Student: The target is a CapF C-terminal domain-containing protein from a Deltaproteobacteria bacterium, possibly just one domain of it: MRGVSVRPVQTFTDPRGVLEKLHPEPVLGEVYLVRVAPGASRGHHLHRRMGEWFTAISGRGVLGLFAPETGELEHLPLHGARVYVPPGVAHALFAEVGDAPWVVLACAEGGHDPEDVERVVVPGPGGEGW

The starting binder is a nanobody, numbered sequentially along its chain: QVQLVESGGGLVQAGGSLRLSCAVSGRTSSTRFVGWFRQAPGKEREFVATIYVSEDVTLYADSVKGRFTISRDTAKNMVFLQMNSLKIEDTALYYCAVILSRRLSPLRREDGYDYWGQGTQVTVSS

Predicted starting complex, target first:
Amino acid sequence: MRGVSVRPVQTFTDPRGVLEKLHPEPVLGEVYLVRVAPGASRGHHLHRRMGEWFTAISGRGVLGLFAPETGELEHLPLHGARVYVPPGVAHALFAEVGDAPWVVLACAEGGHDPEDVERVVVPGPGGEGW
Amino acid sequence: QVQLVESGGGLVQAGGSLRLSCAVSGRTSSTRFVGWFRQAPGKEREFVATIYVSEDVTLYADSVKGRFTISRDTAKNMVFLQMNSLKIEDTALYYCAVILSRRLSPLRREDGYDYWGQGTQVTVSS
């Protein structure tokens, strides 16, 4: 999908443990966690001016991406990856059904601006029909 | 193995309304989107609207926003296109099309759709 970037999470392992670099760039805006209840979704919006990075902390789920202007739809697991979502791409977090919430780190390119948010429903990852 | 049957086409005066139906059979458990496209004489087939059948997510061409409404009846495996405030420019052969399960689906492009109906004619007169 145009403007979306997928990068590996860099990890460093030695006998003392593991270091994971979830956001190696300078922090430009808000940093927050999203905890999505099993089987639920959150987000379902786009930003007109701001991009965001997403990476998984714990649990299982997919990042849904929907470009209204082109009609493109994609669902990405965040396992071992961090994903940049540019302005104009709608996104939502879909937690897998199970016992644990899906926890995702978000790093925004700016502060929260409610006027920069447009609600756009992102279709889920299921192959269920009617 | 998927069958699409359009109905509801006909002749209507400008400013009038018409409702198209698309009955979907075969592999309905795998159907994710049902969309409408149209082709006017001498033109390429163009996107009109699409609906995600499980969650009521809709997308419209700019030329029909506010005039057309796509909807579904999950019990009957049917999709409808309510066309209001019809213009002469809406005259076309209207096709129903489906997307089965896909990871990346170009919803506004005909090459994103797997199966197609034969079409129903809509003619808008002055």

How does it sit on the target?

Tutor: The predictions give it no reliable placement. All the structures and binding outcomes we discuss are computed, not measured. Each mutant is compared with the template, meaning the best design so far.

Student: Take Y52R, in the binder's CDR2. With the pose uncertain, the tyrosine has no known partners.

Tutor: The mutant is predicted to bind worse. It also lacks a dependable pose, so contacts can't tell us why.

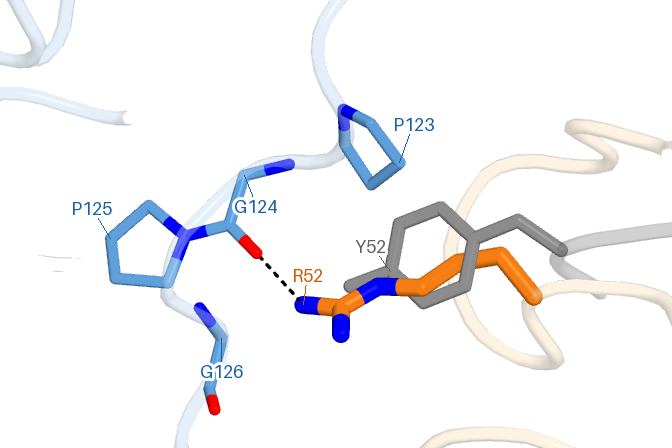
Y52R near target P123 to G126, with the old side chain in gray, the new one in orange and target residues in blue. The close-ups each come from a single predicted structure, whose polar contacts are dashed; a bond that most other predictions lack is treated as absent in the text.

Student: What about L107F in CDR3, where the leucine's contacts are likewise unknown?

Tutor: That gives a poorer predicted binder. The larger, aromatic side chain leaves the placement unresolved.

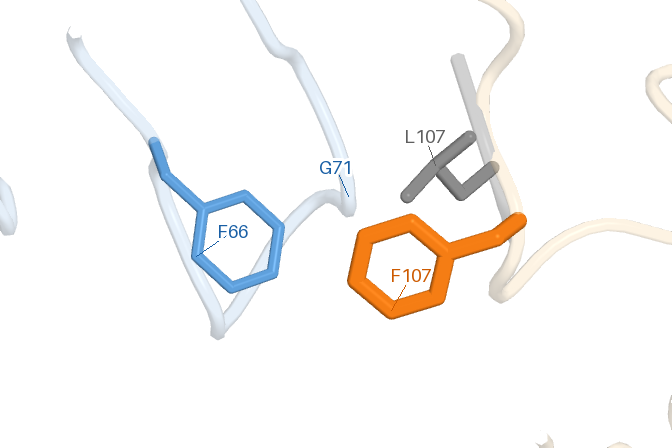
L107F with target F66 and G71.

Student: T31L replaces a small polar CDR1 residue, also without assigned contacts, with a hydrophobic one.

Tutor: It is predicted to bind worse, and no convincing pose emerges to explain it.

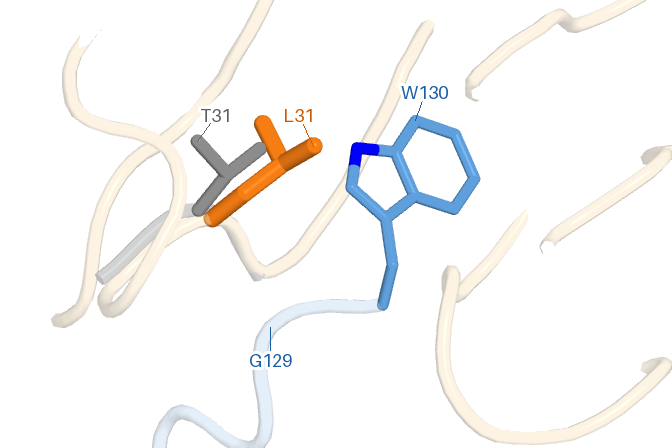
T31L with target G129 and W130.

Student: And T31D, putting a negative charge in place of that threonine?

Tutor: This too is a poorer predicted binder with an uncertain pose. Neither replacement improves on threonine, for reasons the structures don't reveal.

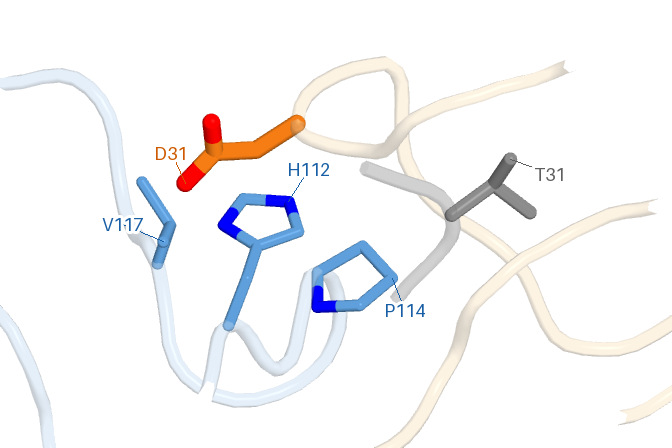
T31D with target H112, P114 and V117, the old binder laid onto the new pose.

Student: How about R32H in CDR1? The arginine has no established partner.

Tutor: With histidine, the design is predicted to bind worse. The side chain is shorter and mostly uncharged, but without a trustworthy pose I can't blame either property. The starting design remains the template.

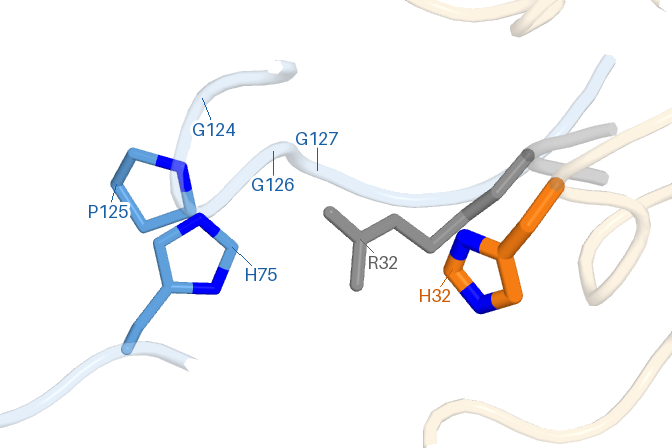
R32H with target H75 and G124 to G127.

Student: S54L changes a CDR2 serine whose contacts are also undefined.

Tutor: This mutant is predicted to bind far better and becomes the template. It has a credible pose, against the target's strand around L73 and its C-terminal tail. Binder L54 only grazes target E128 and G129, which hardly explains so large a gain. Perhaps a hydrophobic side chain here helps the tail settle against the nanobody.

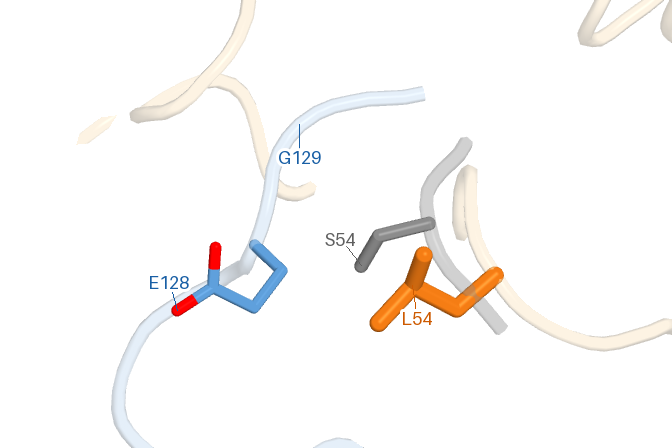
S54L with target E128 and G129.

Student: In this template, CDR3's L104 rests against target E74. What does L104P do?

Tutor: It is predicted to bind far worse, and the pose becomes unreliable. Proline restricts the backbone and has no amide hydrogen, so it may distort the stretch of CDR3 that runs along the target's strand.

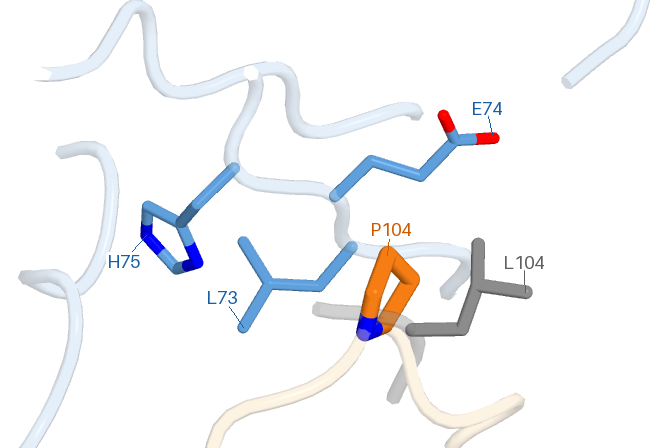
L104P with target L73, E74 and H75.

Student: T28A changes a CDR1 threonine that lightly brushes target G129 and W130.

Tutor: The result is a much poorer predicted binder with no clear placement. Such light contact doesn't account for that, though threonine's hydroxyl and branched shape might help organize CDR1 beside the tail.

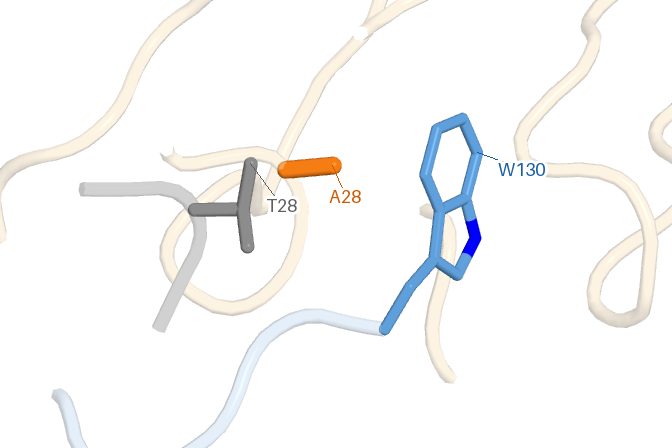
T28A with target W130.

Student: Binder R32 now hydrogen-bonds to the backbone of target G124 and lies against P125 and G126. What happens with R32E?

Tutor: The charge reversal is predicted to bind far worse, leaving no dependable pose. Arginine can donate hydrogen bonds to backbone carbonyls, which glutamate normally cannot. The tail probably suits a long donor, which would also fit the histidine result.

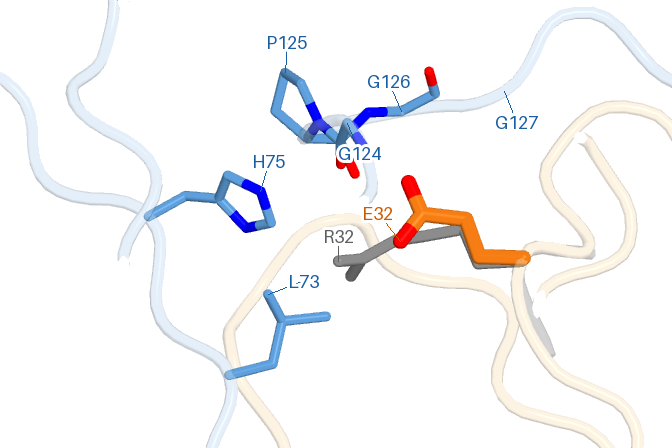
R32E with target L73, H75 and G124 to G127, the variant laid onto the earlier design's pose.

Student: What about Y52R on this template? The tyrosine sits against target P123 and hydrogen-bonds to the backbone of G124.

Tutor: Here it is a far poorer predicted binder, and the placement dissolves into uncertainty. Aromatic rings pack well on proline, and tyrosine adds a hydroxyl at a fixed reach. Flexible arginine presumably can't reproduce that combination.

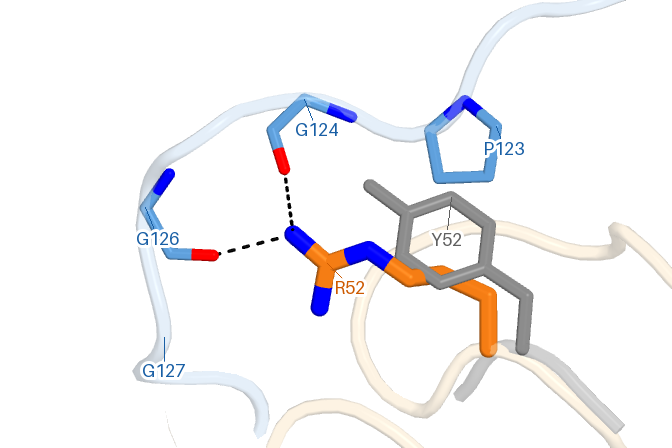
Y52R with target P123, G124, G126 and G127.

Student: P106E changes a CDR3 proline that just skims target G71 and E72.

Tutor: It is predicted to bind much worse. The new glutamate lies close to target E72, and elsewhere binder R32 loses its packing on target P125, as does binder L107 on target L73. Repulsion between the acids is a likely cause, and losing proline's rigidity may add to it.

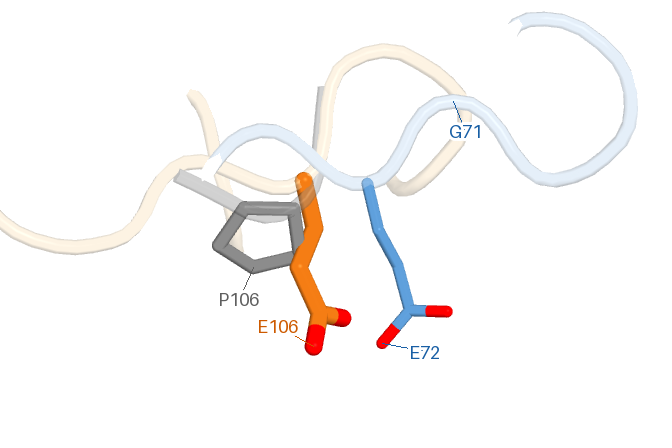
P106E with target G71 and E72.

Student: And L54N, replacing the leucine that grazes target E128 and G129?

Tutor: That makes a far poorer predicted binder. The asparagine does hydrogen-bond to the backbone of target E128, and binder V53 gains contact with target G129. But binder E55, V57 and S105 lose their packing on target V121, F66 and L73, respectively. The new bond apparently can't repay that loss. With both serine and asparagine trailing leucine, this position seems to favor a hydrophobic residue.

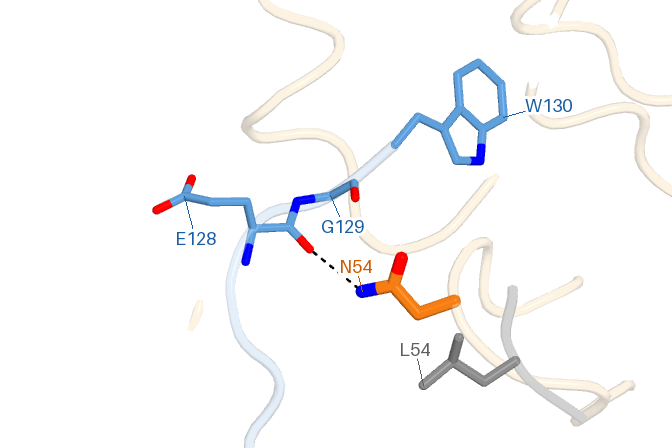
L54N with target E128, G129 and W130.

Student: CDR3's S105 touches target L73 and shares a backbone hydrogen bond with it. How does S105Y fare?

Tutor: It is predicted to bind better and takes over as the template. Tyrosine keeps both interactions, and its ring plausibly covers the leucine more fully. The tail's contacts shift too. Binder R32 now hydrogen-bonds to the backbone of target P125 instead of G124 and stops packing on P125, while binder S29 loses its backbone bond to target G129. So the gain may not be purely local.

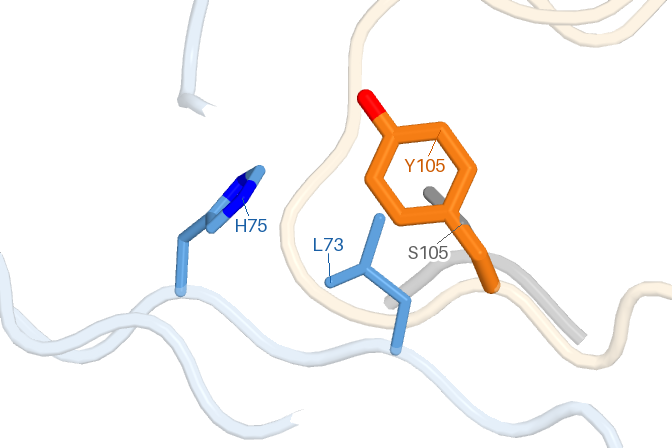
S105Y with target L73 and H75.

Student: Next door, L104F changes the leucine lying against target E74.

Tutor: This is a better predicted binder, so the template now carries S54L/L104F/S105Y. The phenylalanine reaches target E72 as well as E74. Alternate side chains on a strand point the same way, so the broad ring can probably rest on the nonpolar stems of both glutamates.

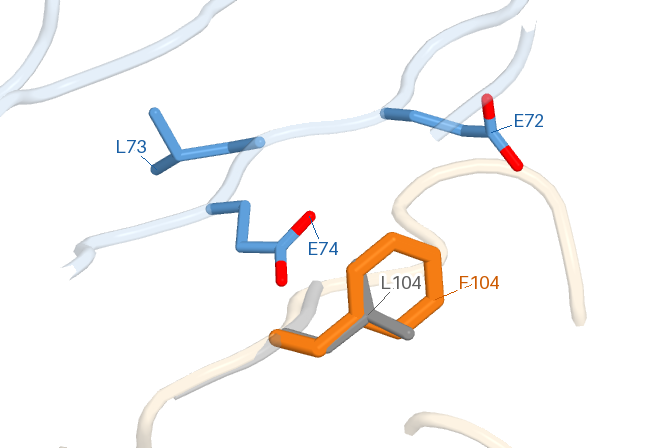
L104F with target E72, L73 and E74.

Student: What about Y105D? The tyrosine has that packing and backbone bond with target L73.

Tutor: The mutant is predicted to bind far worse. Aspartate keeps the backbone bond but loses the packing. At the tail, binder T28, S29 and R32 gain hydrogen bonds to the backbone of target W130, G129 and G124, respectively. Meanwhile T28 stops packing on W130, and R32 loses its bonds to target P125 and G127. A charged group is probably a poor neighbor for target L73, especially on an already acidic strand.

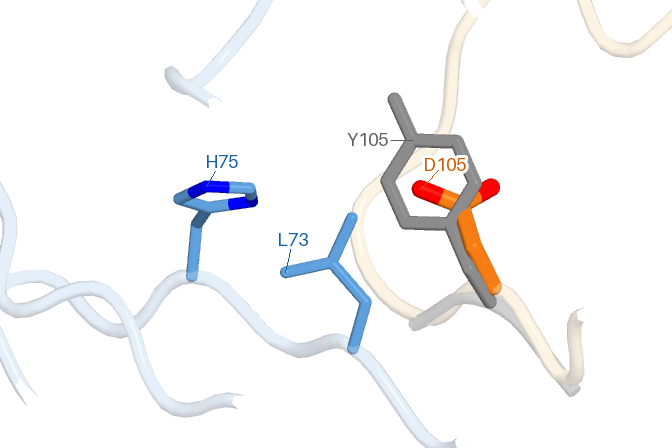
Y105D with target L73 and H75.

Student: Binder L107 lies against target G71 and forms a backbone hydrogen bond with it. What does L107G do?

Tutor: It yields a much poorer predicted binder. Glycine makes only glancing contact with target T70, G71 and E72, and the backbone bond is gone. Binder E55 picks up target P123 and G124, and binder F104 meets target M1, but binder T28 and R32 lose contacts along the tail. Leucine likely supplies packing and steadies the backbone. Size alone doesn't seem to be the answer, since phenylalanine did not help the starting design.

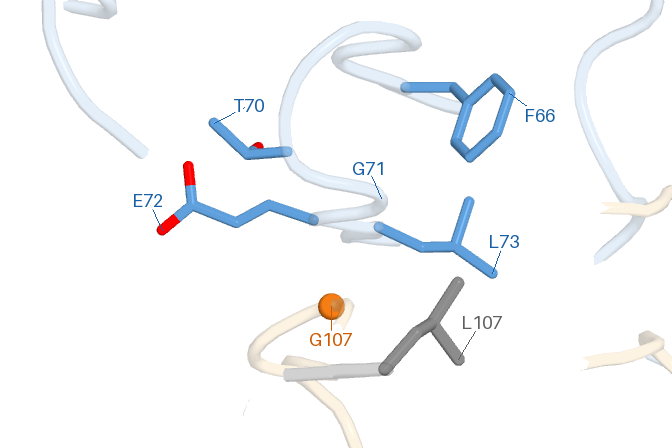
L107G with target F66 and T70 to L73.

Student: R108W changes a CDR3 arginine that hydrogen-bonds to the backbone of target P68 and touches G71.

Tutor: It is predicted to bind far worse, with no reliable pose. A rigid, bulky indole probably can't copy arginine's reach into this turn, and it also removes a positive charge from an acidic neighborhood.

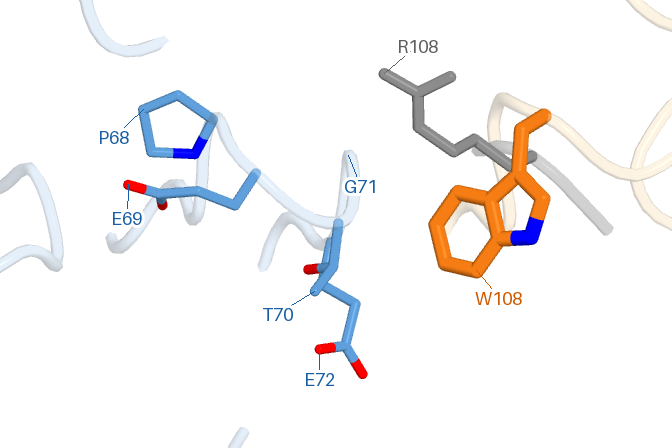
R108W with target P68 to E72.

Student: Which design is best overall?

Tutor: The one carrying S54L/L104F/S105Y. It is predicted to bind far better than the start, and its modelled interface is confident. Its sequence is: QVQLVESGGGLVQAGGSLRLSCAVSGRTSSTRFVGWFRQAPGKEREFVATIYVLEDVTLYADSVKGRFTISRDTAKNMVFLQMNSLKIEDTALYYCAVILSRRFYPLRREDGYDYWGQGTQVTVSS

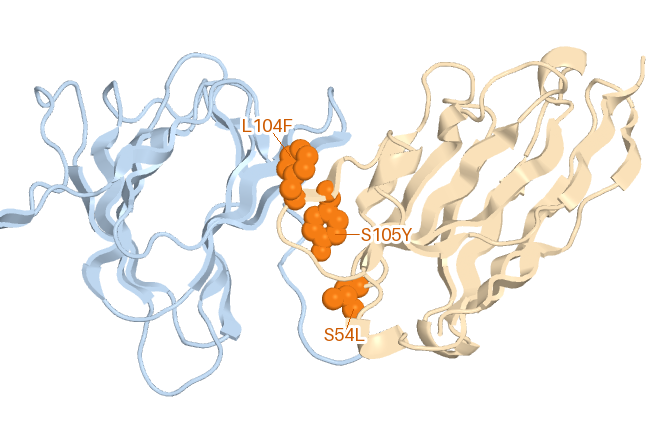
The whole final complex, with the target in pale blue, the binder in pale orange and the side chains that differ from the start as orange spheres.

Student: So what does this target want from a binder?

Tutor: The predictions favor a binder that pairs with its strand and holds its tail. Along the strand, binder R103, Y105 and L107 make backbone hydrogen bonds with target H75, L73 and G71. Aromatic side chains do best among those tried at binder 104, over target E72 and E74, and at 105, against target L73. Proline is favored at binder 106, leucine at 107, and arginine at 108, where it reaches the backbone of target P68.

At the tail, the predictions favor binder Y52 against target P123, and binder R32 as a long hydrogen-bond donor to the backbone. Target W130 is surrounded by binder T28, T31, V53 and L54, with framework residues V24, T74, N77 and V79. There, threonine is preferred at 28 and 31, and a hydrophobic residue at 54. Binder F33, V57 and L59 add nonpolar packing across target F66, P68, L73, V121 and P123, though no mutant tests them.

The predictions argue against acids at binder 32, 105 and 106, proline at 104, glycine at 107, arginine at 52 and tryptophan at 108. They also discourage giving up packing for a new hydrogen bond, and assuming that a lightly touching residue is free to change.